Engineer: A phenylalanine on a loop marks the binding site of our target, a chemotaxis phosphatase CheX-like domain-containing protein from Campylobacterales.

The target sequence is: MKEAVIQATENFCSTILCEVPQKASELGSYFYGSAIALIENEMEHTWYLFFEKKVLDEIALNLLFEENLCEEDLDDLLKEIANQIIGSAKVILEEKYPHNDYHLSVPEFMGNVATPFPIALQETQHYQIKNSTFVIAK

The starting minibinder, 67 residues long, is: MSEEEKLKAEIKELIKELEELLKSPKASEETKVKIKRYLEMINFGYNLELTIYRLKKFIERVKKAIQ

Co-folded model of the target and the binder:
């Protein structure tokens, strides 16, 4: 599952931002977060997506024609990003394991979160786009 | 028709609407590039209700950009 999420993240960044995400060595302090469950054969895997505002603003310019989003628009954008990345991971997994049953939950907006994140995370990917960071984790 | 088939049909209609906006002479080259990227991202394997919601919002923003 993690490998599919990594591939989906890279595909999202290359398609939307024309950027290859780098491995981040240092995280920013404040993120906007979302959560989405990918259910595999009735087993729930909750994925968390945390983005610094500058990363969200760059994505928004390409998807929404705006860069200074209010919190309501950030909520909507984060839910769309979760749907795109984890949805793409689901499609990759369905092709690789056609006998497995996959479902997506509705994404949840977590608002502004600070590092260290308030949730215990087991599988963490730290990414950097230009000078800003994002985290995709389970 | 199943709920899933209804949702996919609605997405197909929204894609057609977005494709018509792509042909607009009022759309800048930058706007056309953004529309093409958005069309590439649409997938029926994602959450369909959220895809419809975001497509409608994206179309509204495109219409504002080209007036």
């Amino acid at each position: 599952m993690k490998e599919a999420v990594i591939q989906a993240t890279e595909n999202f960044c290359s398609t939307i931002l024309c950027e290859v995400p780098q491995k981040a060595s240092e995280l920013g302090s404040y993120f906007y977060g979302s959560a989405i469950a990918l259910i595999e054969n009735e087993m729930e895997h909750t994925w968390y997506l945390f983005f610094e505002k500058k990363v969200l603003d760059e994505i928004a310019l390409n998807l929404l024609f705006e860069e200074n989003l209010c919190e309501e628009d950030l909520d909507d954008l984060l839910k769309e990003i979760a749907n795109q990345i984890i949805g793409s991971a689901k499609v990759i997994l369905e092709e690789k394991y056609p006998h497995n049953d996959y479902h997506l939950s509705v994404p949840e907006f977590m608002g502004n979160v600070a590092t260290p994140f308030p949730i215990a995370l087991q599988e963490t990917q730290h990414y950097q786009i230009k000078n800003s960071t994002f985290v995709i984790a389970k | 028709m199943s709920e899933e088939e209804k949702l996919k049909a609605e997405i197909k209609e929204l894609i057609k609407e977005l494709e018509e906006l792509l042909k607009s002479p009022k759309a800048s080259e930058e706007t056309k590039v953004k529309i093409k990227r958005y069309l590439e991202m649409i997938n029926f394997g994602y959450n369909l209700e959220l895809t419809i919601y975001r497509l409608k919002k994206f179309i509204e923003r495109v219409k504002k950009a080209i007036q």

How do they meet?

Analyst: Every structure and outcome here is computed, not measured. The binder's second and third helices gather around that residue, the target's Phe65, while the loop between them lies against the target helix bearing Asn83 and Gln84. Each step changes the parent, meaning the best design so far.

Engineer: Take lysine 34 to glutamate, in the binder's second helix. Lys34 hydrogen-bonds to the target's Leu61 backbone and rests against Asn62 and Phe65. How does the variant stack up against the parent?

Analyst: Behind it in predicted binding, so the parent stays. The variant has no reliable placement on the target. Glutamate cannot donate lysine's hydrogen bond, which may be why.

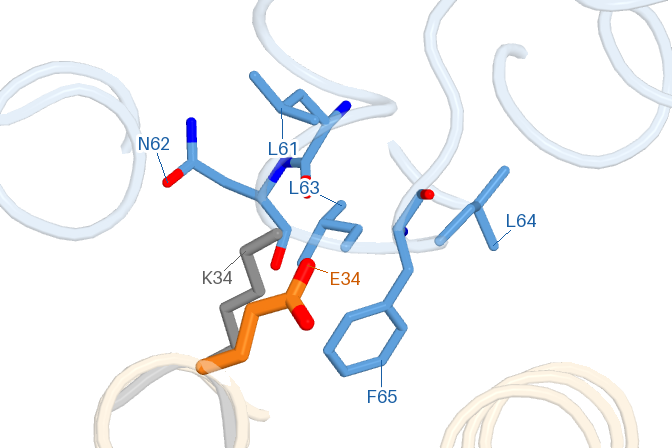
Lysine 34 to glutamate, overlaid on the parent's pose, with the old side chain gray, the new one orange and target residues, including Leu61, Asn62 and Phe65, blue. Throughout, dashed lines are the polar contacts of just the one model drawn; the text follows the consensus of the predictions, so the two can differ.

Engineer: On the same helix, Arg37 hydrogen-bonds to the target's Asn62. Is arginine 37 to lysine expected to keep, gain or lose binding?

Analyst: It is expected to gain binding, and becomes the parent. Lys37 keeps that bond, lies against the target's Ile16 and hydrogen-bonds to its backbone. The smaller charged tip probably fits better here. Elsewhere, binder Glu40 meets target Thr15 and binder Arg61 bonds to the target's Leu64 backbone, while binder Tyr46 leaves target Val91.

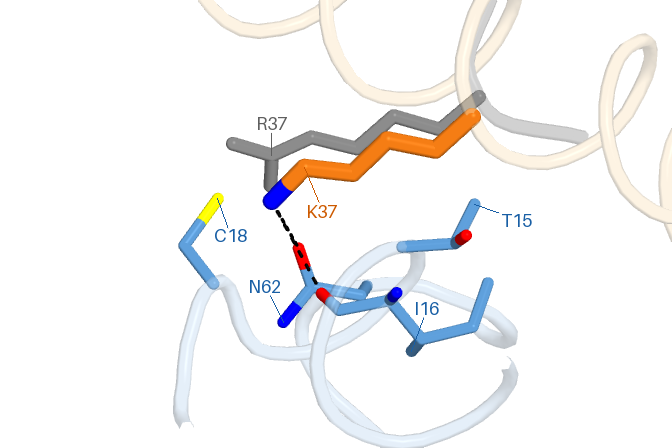
Arginine 37 to lysine, beside the target's Thr15, Ile16, Cys18 and Asn62.

Engineer: In the binder's loop, the Asn47 backbone hydrogen-bonds to the target's Asn83. What's asparagine 47 to aspartate likely to do to binding?

Analyst: Diminish it, by prediction, so Asn47 stays. No dependable bound arrangement emerges. The shapes are similar, so the added charge may be unwelcome.

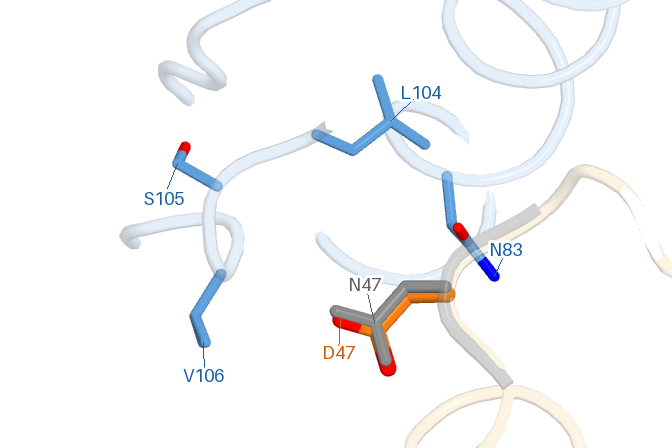
Asparagine 47 to aspartate, near the target's Asn83, Leu104, Ser105 and Val106.

Engineer: In this parent, Lys34 touches the target's Leu61, Asn62 and Phe65, still bonding to the Leu61 backbone. With Lys37 present, is lysine 34 to glutamate likely to make the binder stickier?

Analyst: No, it is predicted to be less sticky and is dropped. Its position is again uncertain. A carboxylate probably makes a poor partner for the backbone oxygen there.

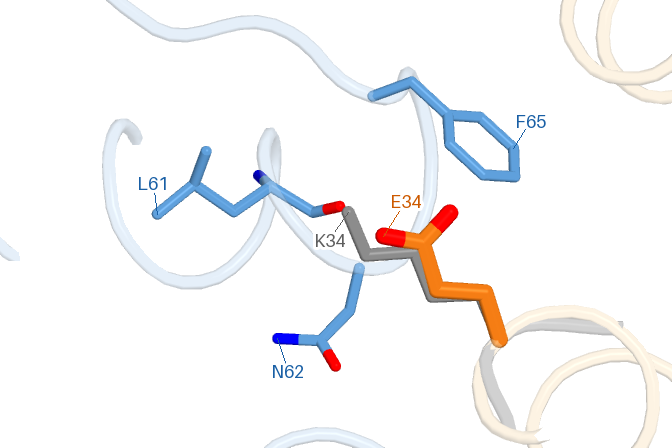
Lysine 34 to glutamate, overlaid on the parent's pose beside the target's Leu61, Asn62 and Phe65.

Engineer: Return to Asn47 and its backbone bond to the target's Asn83. Assess whether asparagine 47 to valine gains or loses affinity.

Analyst: It is predicted to lose affinity, so the parent stands. Val47 keeps the bond and nestles against the target's Asn83 and Leu104. However, binder Tyr38 loses its hold on target Glu80, and binder Lys34 parts from target Asn62. A branched side chain may shift the loop and unsettle contacts farther away.

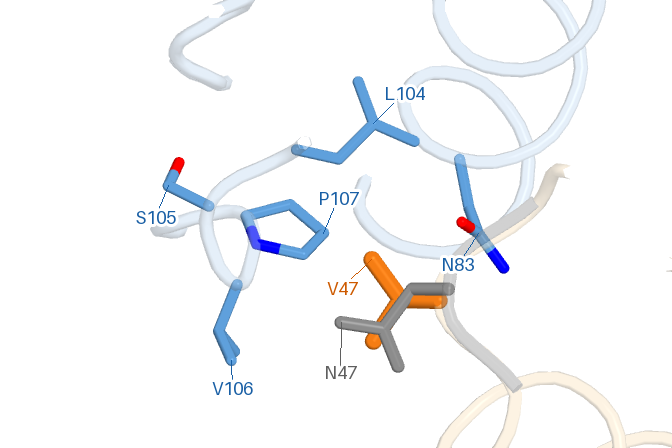
Asparagine 47 to valine, with the target's Asn83 and Leu104 through Pro107.

Engineer: How does lysine 34 to valine compare with the parent, where lysine meets the target's Leu61, Asn62 and Phe65?

Analyst: It falls behind in computed binding and is set aside. Its contacts cannot be assigned with confidence. Valine is short and nonpolar, so it presumably lacks both the reach and the hydrogen bond.

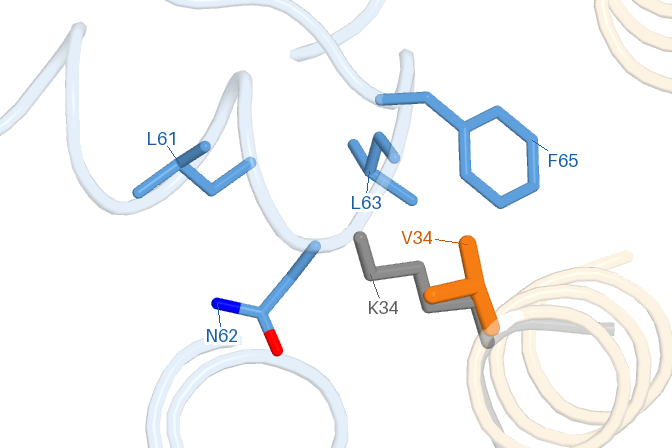
Lysine 34 to valine, near the target's Leu61, Asn62, Leu63 and Phe65.

Engineer: The binder's loop lays Tyr46 against the target's Gln84, Gly87 and Ser88. Would tyrosine 46 to arginine keep, gain or lose binding?

Analyst: It is expected to lose binding, leaving the parent in place. The variant has no trustworthy pose. A long, charged side chain may be hard to accommodate so close to the target helix.

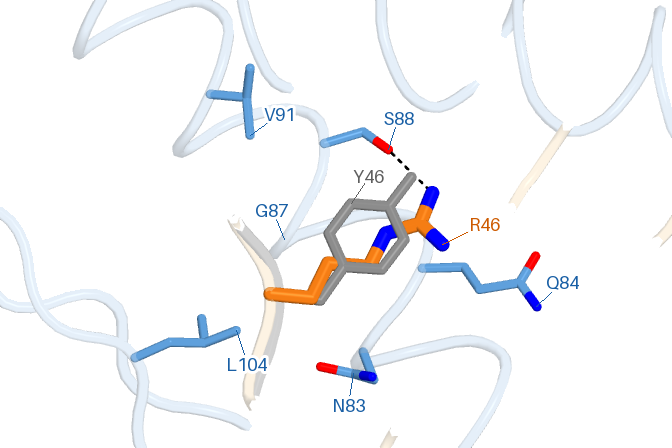
Tyrosine 46 to arginine, with target residues including Gln84, Gly87 and Ser88.

Engineer: In the binder's third helix, Arg54 lies against the target's Asp76 and Glu80, forming salt bridges with them. What's arginine 54 to histidine likely to do?

Analyst: Greatly enhance predicted binding, making this the parent. His54 still touches both acids without the salt bridges, and binder Tyr38 no longer packs against Glu80. The contacts don't explain the gain, though a compact ring might fit with less strain.

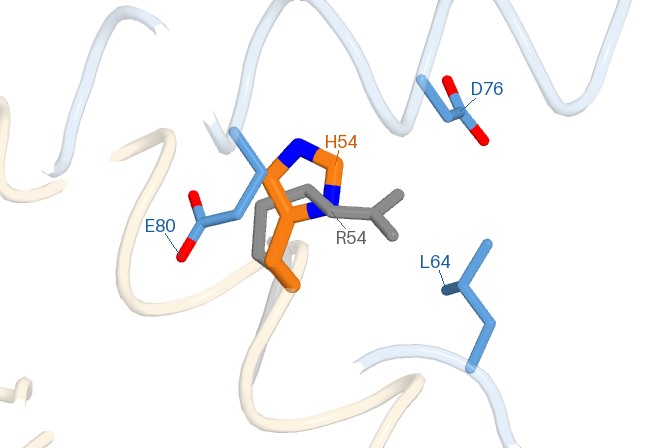
Arginine 54 to histidine, beside the target's Leu64, Asp76 and Glu80.

Engineer: Tyr46 now touches the target's Asn83, Gln84, Gly87 and Ser88, hydrogen-bonding to Ser88. Is tyrosine 46 to lysine likely to make the binder stickier?

Analyst: No, it is predicted to be far less sticky and is discarded. Yet Lys46 keeps those contacts and adds a hydrogen bond to Gln84, while binder Tyr38 settles back against target Glu80. Partly burying a charge may cost more than these contacts repay.

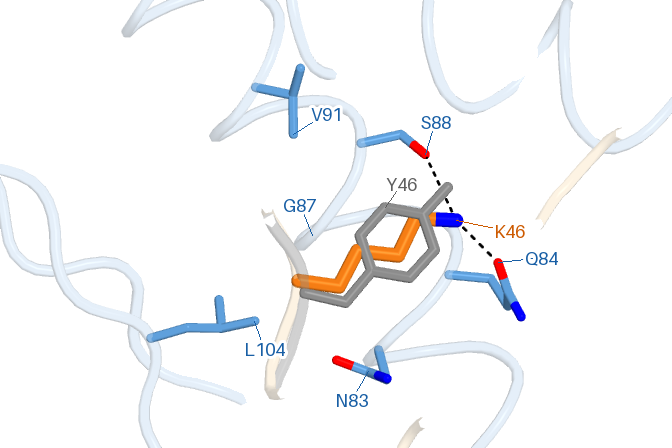
Tyrosine 46 to lysine, with target residues including Asn83, Gln84, Gly87 and Ser88.

Engineer: Assess lysine 34 to phenylalanine for affinity. The lysine still bonds to the target's Leu61 backbone and touches Asn62 and Phe65.

Analyst: A loss is predicted, so Lys34 stays. The ring meets Asn62 and Phe65 but not Leu61, and binder Tyr38 loses its hydrogen bond to target Glu80. Together with glutamate and valine, this suggests the position needs lysine's hydrogen-bonding tip.

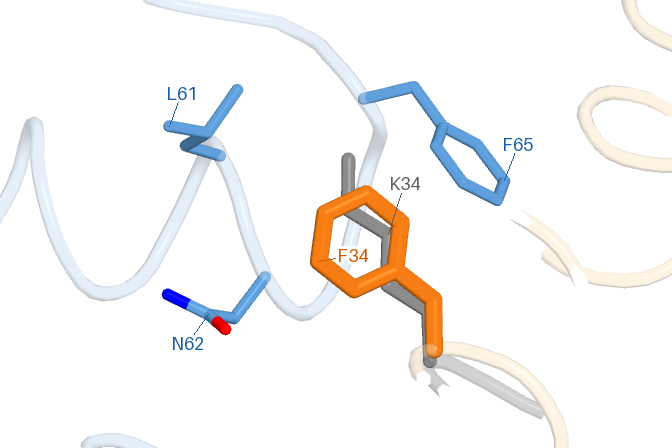
Lysine 34 to phenylalanine, beside the target's Leu61, Asn62 and Phe65.

Engineer: Lys37 links the target's Ile16 backbone and Asn62 through hydrogen bonds. How does lysine 37 to tyrosine stack up?

Analyst: Far behind the parent in modelled binding, so Lys37 remains. Tyr37 gives up those bonds and leans on the target's Cys18 instead. The rigid ring probably cannot follow lysine's path.

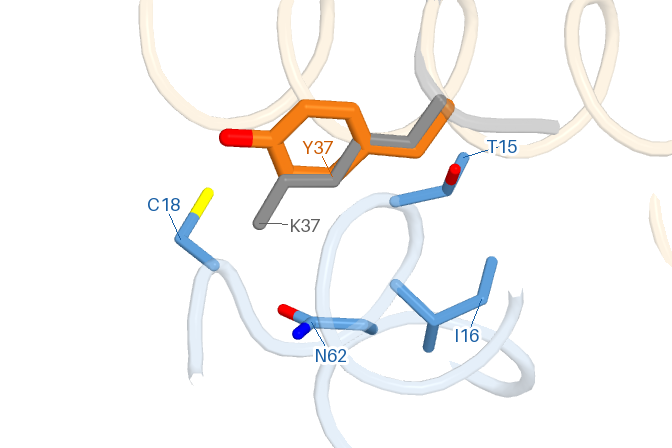
Lysine 37 to tyrosine, near the target's Thr15, Ile16, Cys18 and Asn62.

Engineer: Is tyrosine 46 to asparagine expected to keep, gain or lose binding? It replaces the ring covering the target's Asn83, Gln84, Gly87 and Ser88.

Analyst: It is expected to lose binding and isn't kept. Asn46 touches only Asn83, while binder Met41 trades the target's Thr15 for Leu63. Asparagine may surrender the ring's packing without allowing enough in return.

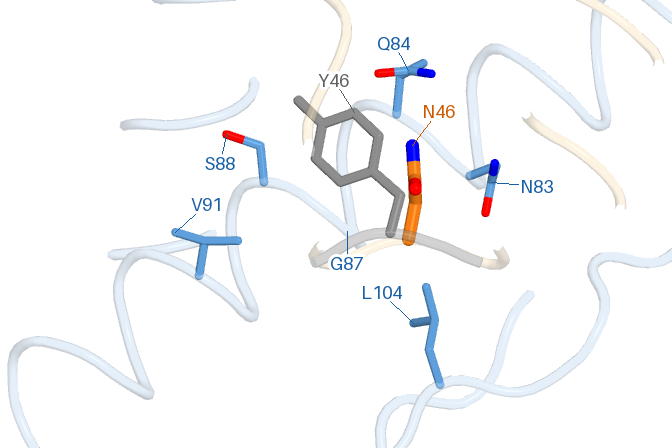
Tyrosine 46 to asparagine, with target residues including Asn83, Gln84 and Ser88.

Engineer: Thr51, in the binder's third helix, hydrogen-bonds to the target's Asn83. What's threonine 51 to asparagine likely to do to binding?

Analyst: Diminish it sharply, by prediction, so Thr51 stays. Asn51 only grazes Asn83. Both side chains are polar, so the bond probably depends on exactly where threonine holds its hydroxyl.

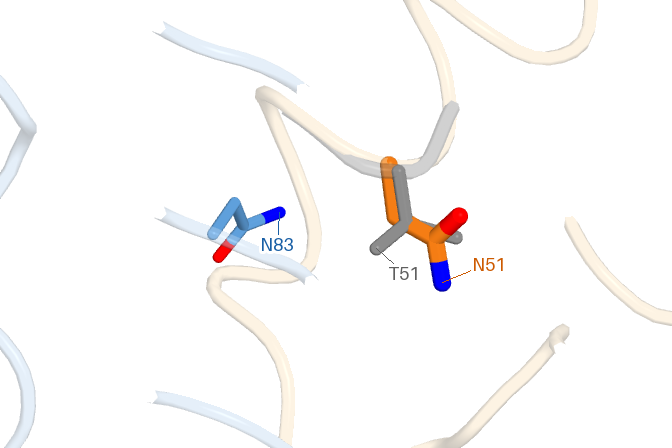
Threonine 51 to asparagine, beside the target's Asn83.

Engineer: Glu40, in the binder's second helix, rests on the target's Thr15. Is glutamate 40 to glycine likely to make the binder stickier?

Analyst: No, predicted binding is about unchanged, and the parent is retained. Gly40 hardly reaches Thr15, suggesting that this contact contributes little.

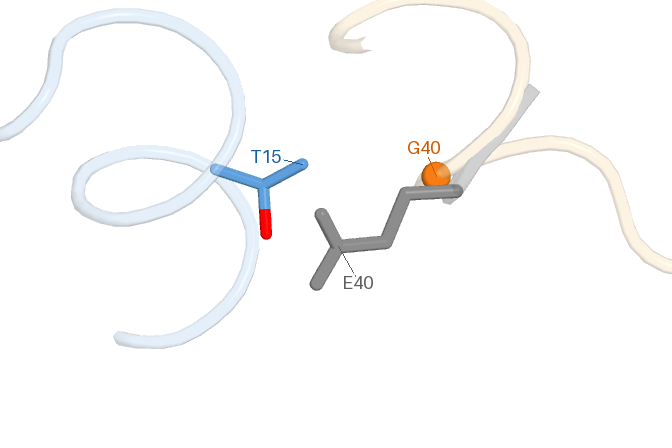
Glutamate 40 to glycine, beside the target's Thr15.

Engineer: Assess whether tyrosine 46 to glycine gains or loses affinity. The tyrosine lies along the target's Asn83, Gln84 and Gly87 and bonds to Ser88.

Analyst: A large gain is predicted, and this becomes the parent. Gly46 merely brushes the target's Asn83, Gly87 and Leu104, but binder Asn43 now hydrogen-bonds to the backbone and side chain of target Gln84. Binder Met41 moves from target Thr15 to Leu63, while His54 loses its packing against target Asp76 and Arg61 its bond to target Leu64. Glycine's small size and flexibility may let the loop settle in a way that tyrosine, arginine, lysine and asparagine don't allow.

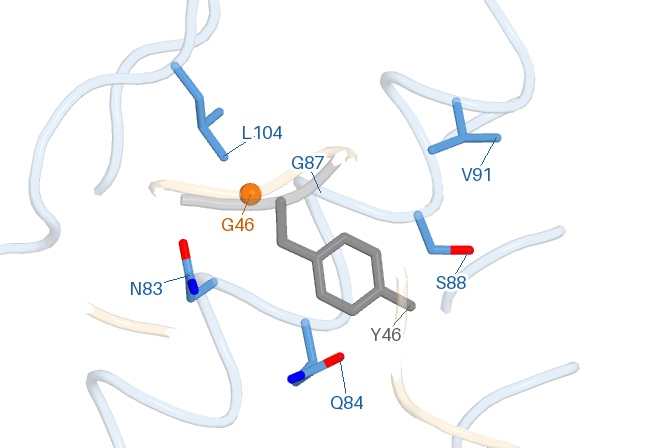
Tyrosine 46 to glycine, with target residues including Asn83, Gln84, Gly87 and Leu104.

Engineer: Next door, the Gly45 backbone hydrogen-bonds to the target's Lys90. How does glycine 45 to threonine compare with the parent?

Analyst: Far behind in predicted binding, so Gly45 stays. Thr45 bonds to the target's Gly87 backbone and touches Val91, but the Lys90 bond disappears. The binder's His54 and Arg61 gain contacts, whereas Tyr38 loses its bond to target Glu80 and Asn43 leaves target Ser88. A side chain here probably distorts the loop.

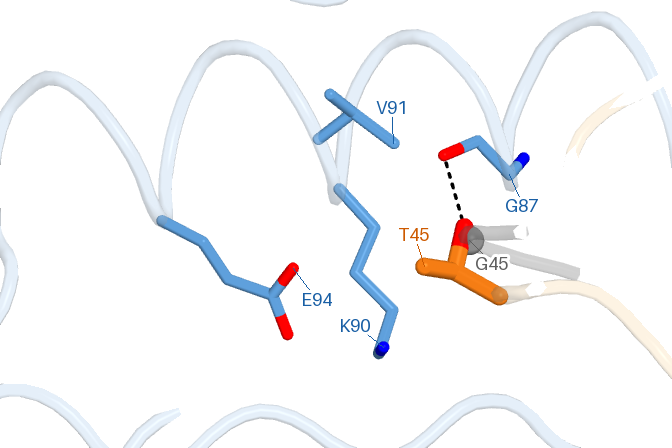
Glycine 45 to threonine, near the target's Gly87, Lys90, Val91 and Glu94.

Engineer: Which design ranks best overall?

Analyst: The one combining arginine 37 to lysine, arginine 54 to histidine and tyrosine 46 to glycine. Its predicted binding is far better than the starting design's, and its interface is modelled with confidence.

Its sequence is: MSEEEKLKAEIKELIKELEELLKSPKASEETKVKIKKYLEMINFGGNLELTIYHLKKFIERVKKAIQ

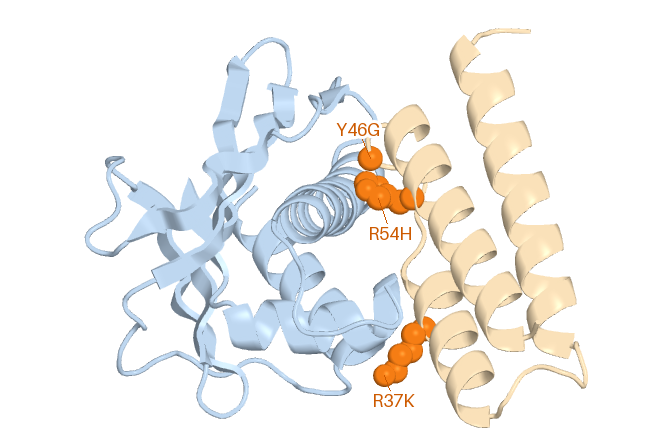
The whole final complex, with the target pale blue, the binder pale orange and side chains that differ from the start as orange spheres.

Engineer: What does this target want from a binder?

Analyst: The predictions favor lysines at binder positions 34 and 37, donating hydrogen bonds to the target's backbone at Leu61 and Ile16. They favor threonine at 51 for the target's Asn83, and histidine over arginine at 54, beside its Asp76 and Glu80. In the loop they prefer glycines at 45 and 46 and asparagine at 47, with Asn43 reaching the target's Gln84.

The binder's Tyr38, Met41, Phe58 and Val62 cover the target's Leu63 and Phe65 between them, and Leu50 meets its Pro107, though no step tests these positions. Glu40 appears dispensable.

The predictions argue against acidic or nonpolar replacements at 34, tyrosine at 37, threonine at 45, positive charge or asparagine at 46, aspartate or valine at 47, and asparagine at 51. They seem to reward well-placed hydrogen bonds and a loop with room to settle more than added contacts alone.